Reading an antibody interface with KaiB

The starting design is an antibody Fv that sits against a stretch of loop and helix on KaiB, a circadian clock protein from Mesorhizobium. Every structure and outcome here is predicted by computation, not measured.

Target sequence: MSHNNLSVLRATLRLYIAGDTPAARRALESRLKIQEFAGGIEIETVDILVHPEEAEKAGILATPTLSDESATPPRRLVGDISNIDQVLDYFGYYKKDGGHDHS

Starting design: VH: EVQLVESGGGLMRPGGSLKLSCAASGFNISDYSMSWVRQTPEKRLEWVAYISSFTDKTYYADTEKGRFTISRDNAKNTLYLQLSSLKIEDTAMYYCVRLWDDYEPKIYWGQGTSVTVSS VL: DIKMTQSPSSMYASLGERVTFTCKASQDIENDLSWFQQRPGKSPKTLIYRADILDDGVPSRFSGSGSGQDYSLTISSLEYEDMGVYFCLQDYTIPLTFGGGTKLELK

Folding the sequences together gives this model.
């Protein structure tokens, strides 16, 4: 039962949202694309209206926010995360389809 | 055609309770996030309460938390707002509002029902 | 919370005049902004949603523009029935917040 080996090779990010607004829906759609393009990235979603203590502990002041909480200091993108290439570049990931570093 | 018809408003004393209703037609309220918005005598619009179409979770403005309850009856296609511990500052026109769906983020307003709280 | 600052609070204008109202958000709201018209004694009526999409049946003299934090509603040629109060709303995040309104009066 060692299915976890591939997932251990990937970073875990957090996506903070506030309810089910249109902006939250766009962020959730972007999450799916980020996970698809970078393969094995896991993005945990936290609704701060349900879990306000998580937002307070993390110091989240705006939503949506995509965050790498394992970094010191945490690395975060606030607002629109729909530019998947920009998001992957910011967090240091590469597309899994062999498009490495066309730049 | 989308219609929202509020009822149940009236004249109340401070500390009283009142239940507002919003009868919806032309759509199923279970498919949309729904909200109550009030307009004060000074004509300011204030969001009051929200119920999610996806999770059925409820959210309240900080000033109304613990005093008001939003709910819906999908079989009757009706949204409710239970007002408790009424204050003079709760005096307003109360609107039922249909928010968005994924395909059409239009906001639809009801006709309003008046709540007056005075001693 | 996202603060919506609407200006002017009131405006006098003549028939046929081009008028513009503004609404500023305290952060980027990604065009999640609606404009409403409220005539005296009536409920608000949607004019524009998603910052620039005209609702069905709204006259083409109304238009919305803007992005990010700065949004505008324009009436290209004012007509008598355009008198009333105009509100903006952000629905980017909860709590939903409204601008303070712009009252439009005939000069």
């Amino acid at each position: 039962m060692s299915h976890n080996n591939l997932s251990v090779l990937r970073a875990t990010l957090r996506l903070y949202i506030a309810g089910d607004t249109p902006a939250a829906r766009r962020a959730l759609e972007s999450r799916l694309k980020i996970q698809e393009f970078a393969g094995g990235i896991e993005i945990e979603t936290v609704d701060i209206l349900v879990h306000p203590e998580e937002a307070e502990k993390a110091g989240i002041l705006a939503t949506p926010t995509l965050s790498d909480e394992s970094a010191t200091p945490p690395r975060r993108l606030v607002g629109d995360i729909s530019n998947i290439d920009q998001v992957l570049d910011y967090f240091g990931y590469y597309k899994k389809d062999g498009g490495h570093d066309h730049s | 055609e989308v219609q929202l018809v509020e009822s149940g408003g009236g004249l109340m004393r401070p500390g009283g309770s009142l239940k507002l209703s919003c009868a919806a037609s032309g759509f199923n309220i279970s498919d949309y996030s729904m909200s109550w918005v009030r307009q004060t005598p000074e004509k300011r619009l204030e969001w009051v309460a929200y119920i999610s179409s996806f999770t059925d979770k409820t959210y309240y403005a900080d000033t109304e938390k613990g005093r008001f309850t939003i709910s819906r009856d999908n079989a009757k296609n009706t949204l409710y707002l239970q007002l408790s511990s009424l204050k003079i500052e709760d005096t307003a026109m109360y609107y039922c509002v249909r928010l968005w769906d994924d395909y059409e983020p239009k906001i639809y307003w009801g006709q309003g029902t008046s709540v007056t709280v005075s001693s | 919370d996202i603060k919506m600052t609407q200006s002017p609070s009131s405006m006098y204008a003549s028939l046929g005049e081009r008028v513009t109202f503004t609404c500023k958000a305290s952060q980027d709201i990604e065009n999640d902004l609606s404009w409403f018209q409220q005539r005296p004694g009536k409920s608000p009526k949607t004019l524009i949603y998603r910052a620039d999409i005209l609702d069905d049946g709204v006259p083409s003299r109304f238009s919305g523009s803007g992005s990010g934090q700065d949004y505008s509603l324009t009436i290209s040629s004012l007509e008598y029935e355009d008198m009333g109060v105009y509100f903006c709303l952000q629905d980017y995040t909860i709590p939903l917040t409204f601008g303070g309104g712009t009252k439009l009066e005939l000069k």

HC and LC mark the antibody's heavy and light chains, each numbered sequentially. HC Tyr50 and Ser52 hydrogen-bond to target Asp20, while HC Trp100 lies against target Thr21 and Pro22. LC Glu30 and Asp32 form salt bridges with target Arg26. Each mutant is built on and compared with the template, the best design so far.

Q: HC Phe54 grazes target Asp20 and Arg25, and HC Tyr59 rests on target Leu49. LC Asp91 brushes target Thr21 and Pro22, and LC Thr93 hydrogen-bonds to target Thr63. Do HC F54G and Y59I with LC D91N and T93K weaken or strengthen the predicted grip?

A: They weaken it greatly, and the mutant has no reliable pose. Losing two aromatic rings and a hydrogen-bonding threonine could all matter, but no single replacement can be blamed.

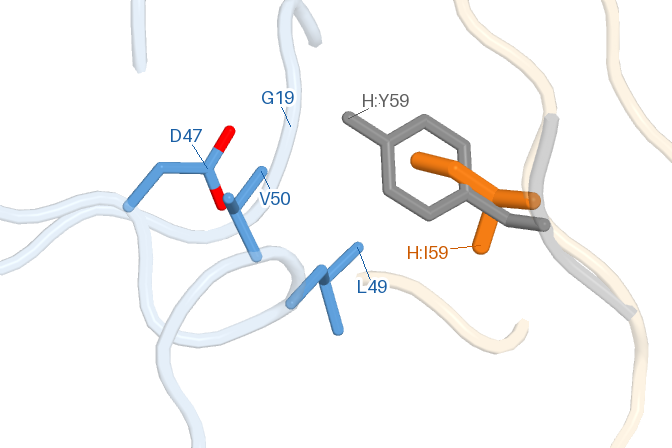
HC Y59I overlaid on the template's pose near target Gly19, Asp47, Leu49 and Val50, with the old side chain gray, the new one orange and the target blue. Dashes in these pictures mark polar contacts in a single prediction; the text counts only contacts that most of the models share.

Q: HC Glu104, LC Ile53 and LC Asp55 have no steady target contact, and LC Asp91 has only its light touch. Should I worry that HC E104G with LC I53N, D55A and D91E might wreck binding?

A: No, predicted binding stays about the same. LC Glu91 still skims target Thr21 and Pro22, and the others remain out of contact, which probably explains the tolerance. The template stays.

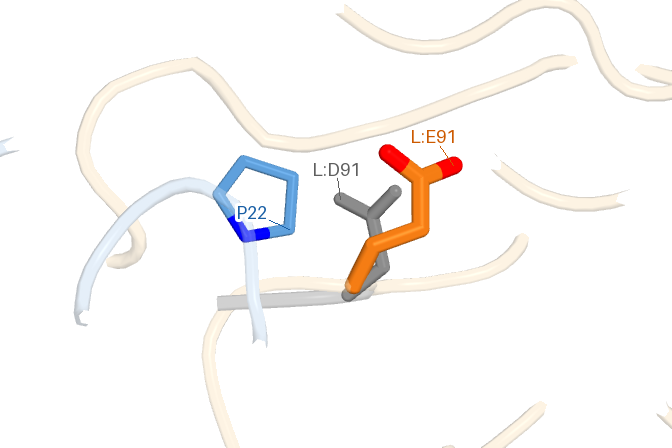
LC D91E beside target Pro22.

Q: LC Arg50 sits near target Arg26, positive beside positive. Is complex formation favoured or disfavoured by LC R50W?

A: Disfavoured, in the prediction, and the pose becomes uncertain. Removing a like charge sounds helpful, but the bulky indole may fit poorly beside the target's arginine.

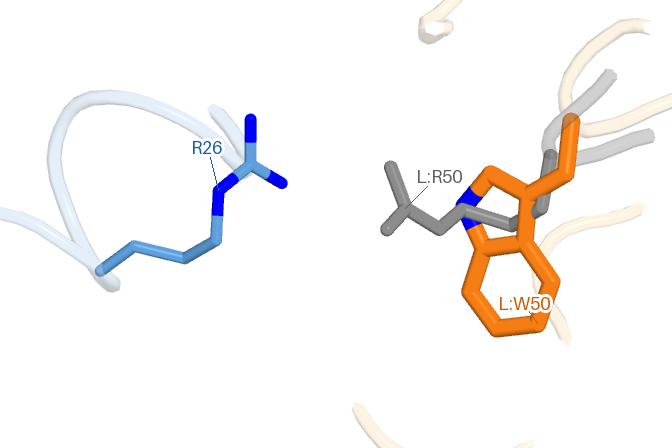
LC R50W beside target Arg26.

Q: LC Glu30 pairs with target Arg26. It also presses against target Asp80 and hydrogen-bonds to its backbone, despite their shared charge. How does the LC E30D mutant compare with the template in predicted affinity?

A: It falls short, with no dependable pose. Aspartate keeps the charge but is one methylene shorter, so it may be unable to reach both partners.

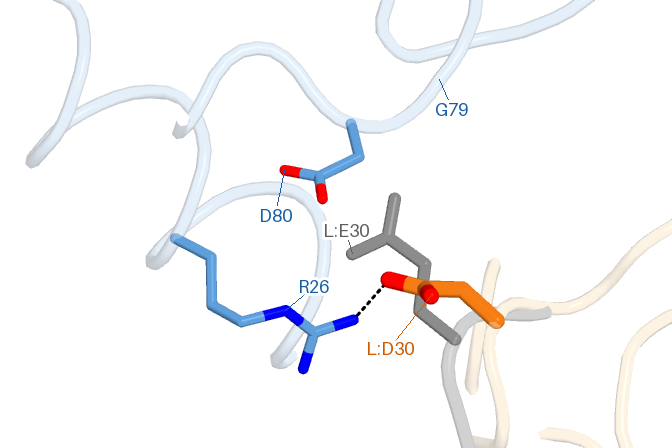
LC E30D with target Arg26, Gly79 and Asp80.

Q: Briefly: LC E30K, at that same glutamate between target Arg26 and Asp80, and binding?

A: Predicted binding is badly impaired, and no placement can be trusted. Lysine could in principle pair with target Asp80, but repulsion from target Arg26 plausibly outweighs that.

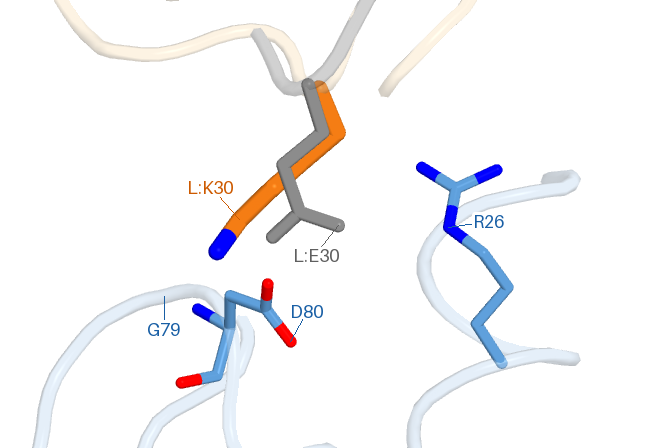
LC E30K overlaid on the template's pose near target Arg26, Gly79 and Asp80.

Q: LC Tyr92 lies on target Ala23 and Pro64, and its backbone hydrogen-bonds to target Thr21. LC Glu30 holds target Arg26 and Asp80, LC Thr93 bonds to target Thr63, and LC Ile53 makes no steady contact. Do LC E30D, I53N, Y92K and T93D loosen or tighten the modelled grip?

A: They loosen it sharply, leaving the pose unresolved. LC E30D is already unfavourable alone, and new charges in place of the tyrosine and threonine may add to the cost.

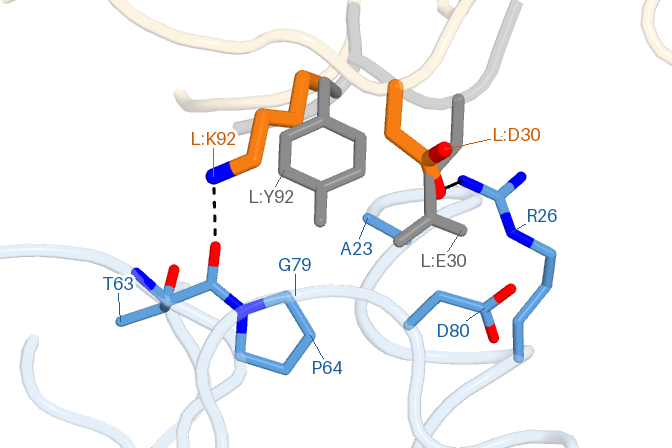
LC Y92K and E30D with target Ala23, Arg26, Thr63, Pro64, Gly79 and Asp80.

Q: LC Y92W alone swaps the ring lying on target Ala23 and Pro64 for another aromatic. Should I be worried about binding?

A: Yes, it is predicted to be much worse, with no convincing pose. Being aromatic is evidently not enough: this spot seems to suit tyrosine's shape, and tryptophan may be too wide.

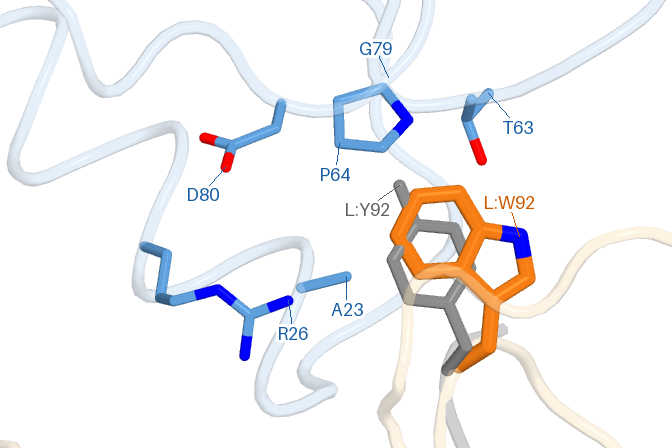
LC Y92W with target Ala23, Arg26, Thr63, Pro64, Gly79 and Asp80.

Q: HC Pro105, in the third heavy-chain binding loop, has no steady target contact. Is complex formation favoured or disfavoured by HC P105D?

A: The prediction favours it, and this mutant becomes the template. HC Asp105 settles against target Pro22 and forms a salt bridge with target Arg25, while HC Trp100 gains packing on target Asp20. The gain likely comes from giving that arginine an acidic partner, which proline cannot provide.

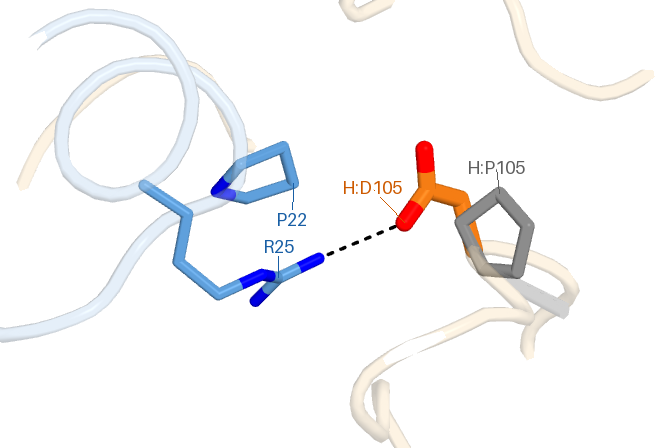
HC P105D with target Pro22 and Arg25.

Q: HC Ser52 has hydrogen-bonded to target Asp20 from the start. LC Asp91 skims target Thr21 and Pro22, LC Tyr92 covers target Ala23 and Pro64, and LC Ile94 meets target Thr21 and Leu49. How does HC S52Y with LC D91L, Y92V and I94S compare with the template?

A: Its computed affinity falls far short, and its pose is doubtful. Crowding near target Asp20 and thinner light-chain packing are both plausible causes, which this mutant cannot separate.

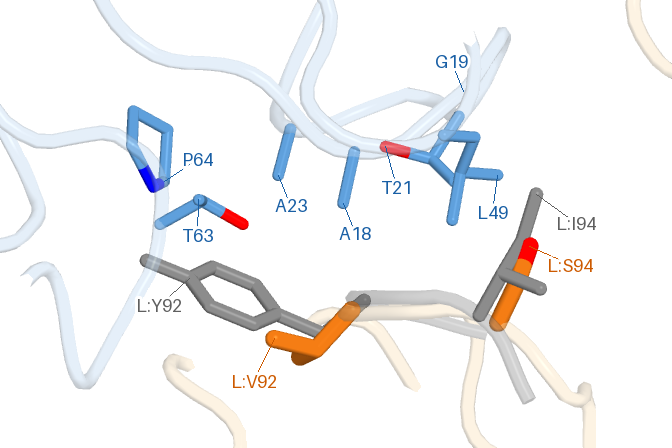
LC Y92V and I94S with target Ala18, Gly19, Thr21, Ala23, Leu49, Thr63 and Pro64.

Q: HC Asp101 bonds through its backbone to target Arg25, and HC Asp105 pairs with that arginine. LC Glu30 holds target Arg26 and Asp80, and LC Thr93 bonds to target Thr63. Briefly: HC D101E and D105E with LC E30I and T93G, and binding?

A: Little predicted effect, so the template stays. LC Ile30 and Gly93 lose contact, and HC Glu101 only grazes target Arg25. HC Glu105 stays on target Pro22 but now pairs with target Arg26, perhaps making up for the missing LC glutamate. Around target Asp20, contacts from HC Ser52 and Tyr59 take over from those of HC Ser33, Tyr50 and Phe54.

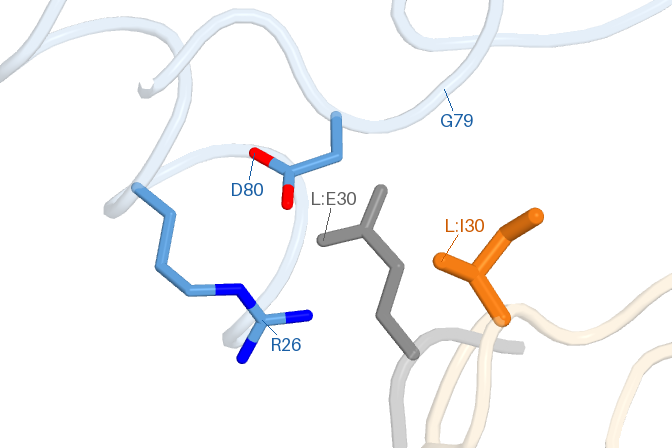
LC E30I with target Arg26, Gly79 and Asp80.

Q: HC Lys57 leans on target Val50. Does HC K57S weaken or strengthen the predicted grip?

A: It strengthens it, and the replacement is carried forward. HC Ser57 has only slight contact with the valine, HC Tyr50 gains packing on target Leu49, and HC Phe54 eases off target Asp20. Removing a long, charged side chain may let this hydrophobic patch seat better.

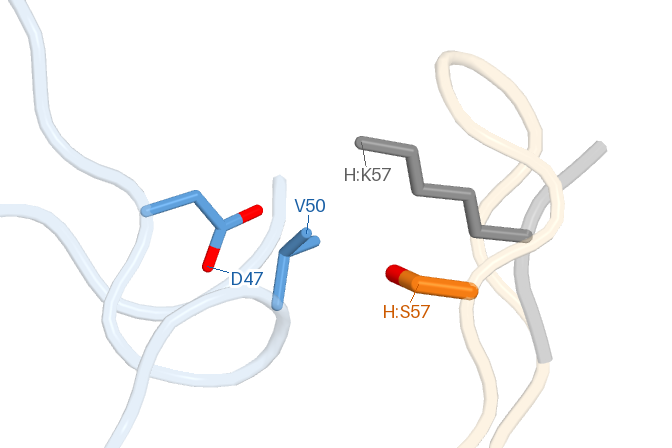
HC K57S with target Asp47 and Val50.

Q: LC Asn31 makes no lasting contact with the target. Might LC N31K wreck binding?

A: No, it seems to leave predicted binding alone, and the template is unchanged. The lysine also stays clear of the target, so its charge probably matters little here.

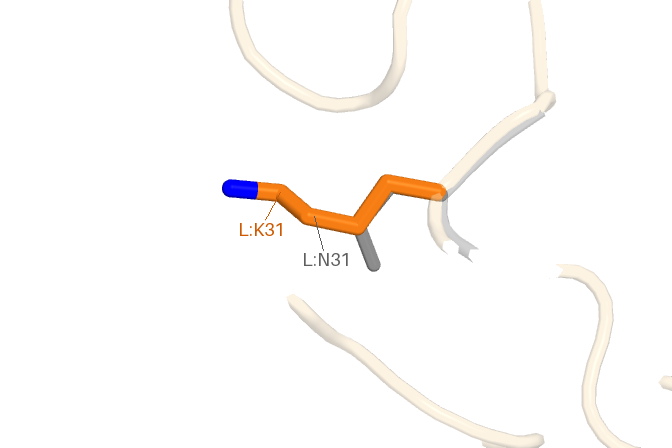
LC N31K, with no target residue near enough to draw.

Q: HC Phe54 grazes target Asp20, HC Tyr59 rests on target Leu49, HC Asp105 engages target Pro22 and Arg25, and LC Tyr92 covers target Ala23 and Pro64. Is complex formation favoured or disfavoured by HC F54H, Y59F and D105L with LC Y92H?

A: It is computed to be disfavoured. HC His54 brushes target Asp20 and Arg25, and HC Phe59 keeps target Leu49. HC Leu105 keeps target Pro22 but cannot form the salt bridge, although HC Asp102 now pairs with target Arg25. LC His92 retains only target Ala23. These losses may both contribute, but neither is isolated.

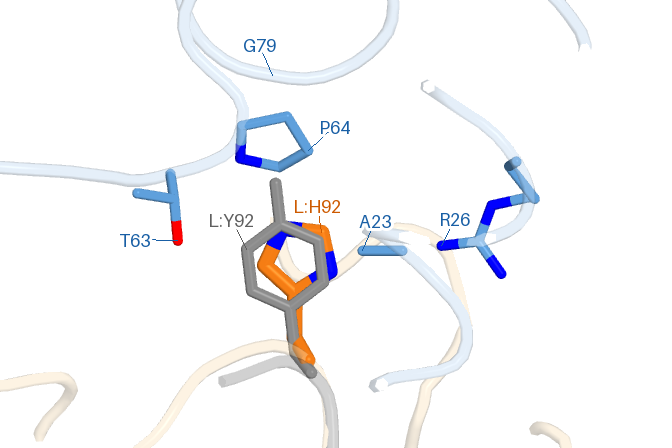
LC Y92H with target Ala23, Arg26, Thr63, Pro64 and Gly79.

Q: LC Glu30 still spans target Arg26 and Asp80. How does the LC E30N mutant compare with the template in predicted affinity?

A: It falls short. The shorter, neutral asparagine makes only glancing contact with either residue. The likely cost is the lost salt bridge and backbone hydrogen bond, with no other acid newly pairing with target Arg26.

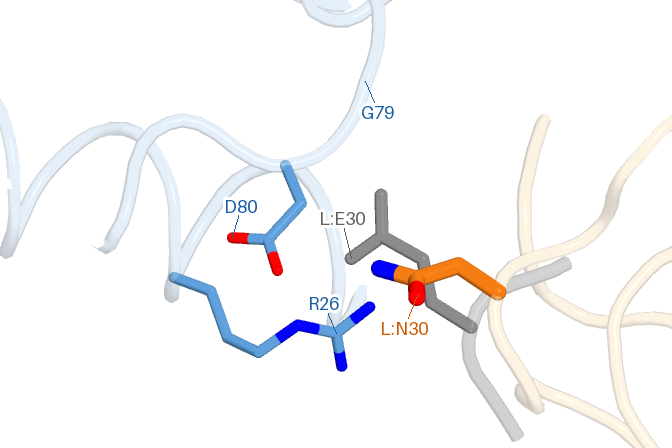
LC E30N with target Arg26, Gly79 and Asp80.

Q: Briefly: LC R50S, replacing the arginine near target Arg26, and binding?

A: Essentially no predicted effect, and the template stays. Serine makes no steady contact. Since removing the charge gains nothing, the repulsion seems minor, and tryptophan's penalty more likely reflects its bulk.

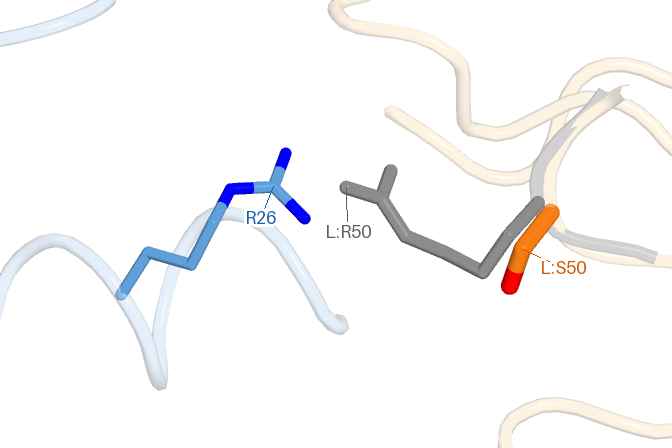
LC R50S beside target Arg26.

Q: HC Ile29, HC Asp56 and LC Asn31 have no steady target contact, while LC Ile94 now rests on target Thr21. Do HC I29F and D56E with LC N31K and I94L weaken or strengthen the predicted grip?

A: They strengthen it, making this mutant the template. LC Leu94 lightly touches target Ala18, Thr21 and Leu49, the other three remain out of contact, and HC Ser57 gains packing on target Leu49. These contacts do not clearly explain the gain, and LC N31K does little alone.

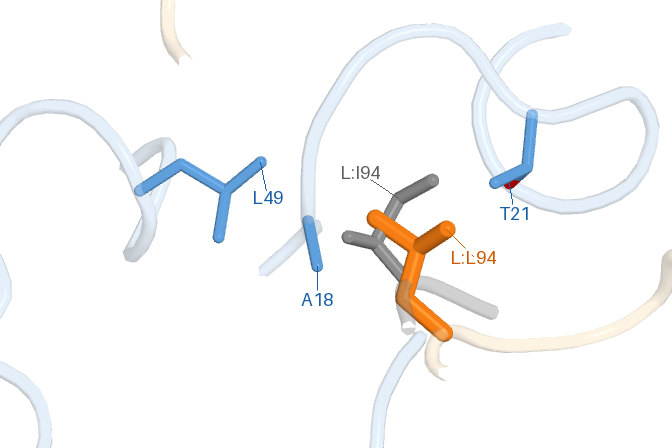
LC I94L with target Ala18, Thr21 and Leu49.

The best design therefore carries HC I29F, D56E, K57S and P105D with LC N31K and I94L. It is predicted to bind far better than the start, and its interface is modelled with confidence.

Final design: VH: EVQLVESGGGLMRPGGSLKLSCAASGFNFSDYSMSWVRQTPEKRLEWVAYISSFTESTYYADTEKGRFTISRDNAKNTLYLQLSSLKIEDTAMYYCVRLWDDYEDKIYWGQGTSVTVSS VL: DIKMTQSPSSMYASLGERVTFTCKASQDIEKDLSWFQQRPGKSPKTLIYRADILDDGVPSRFSGSGSGQDYSLTISSLEYEDMGVYFCLQDYTLPLTFGGGTKLELK

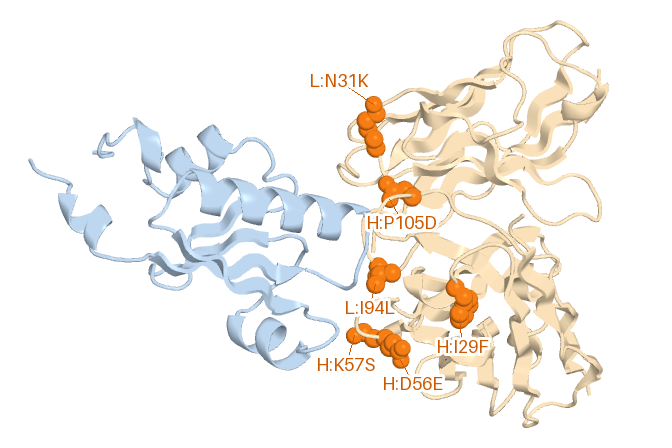
The whole final complex, with the target pale blue, the binder pale orange and side chains that differ from the start as orange spheres.

The predictions favour acidic partners for the target's two arginines: HC Asp105 for Arg25, and LC Glu30 and Asp32 for Arg26. In the final model, target Asp20 takes hydrogen bonds from HC Ser33, Tyr50 and Ser53. Aromatic rings supply much of the packing, with HC Trp100 over target Asp20 to Pro22, HC Tyr50 and Tyr59 on target Leu49, and LC Tyr92 on target Ala23. Beside target Leu49 and Val50, a small serine at HC 57 is preferred to lysine.

The predictions argue against tryptophan at LC 50 or 92, and against shortening LC Glu30 or reversing its charge. Losing that glutamate is tolerated only in a combined mutant where another acid reaches target Arg26.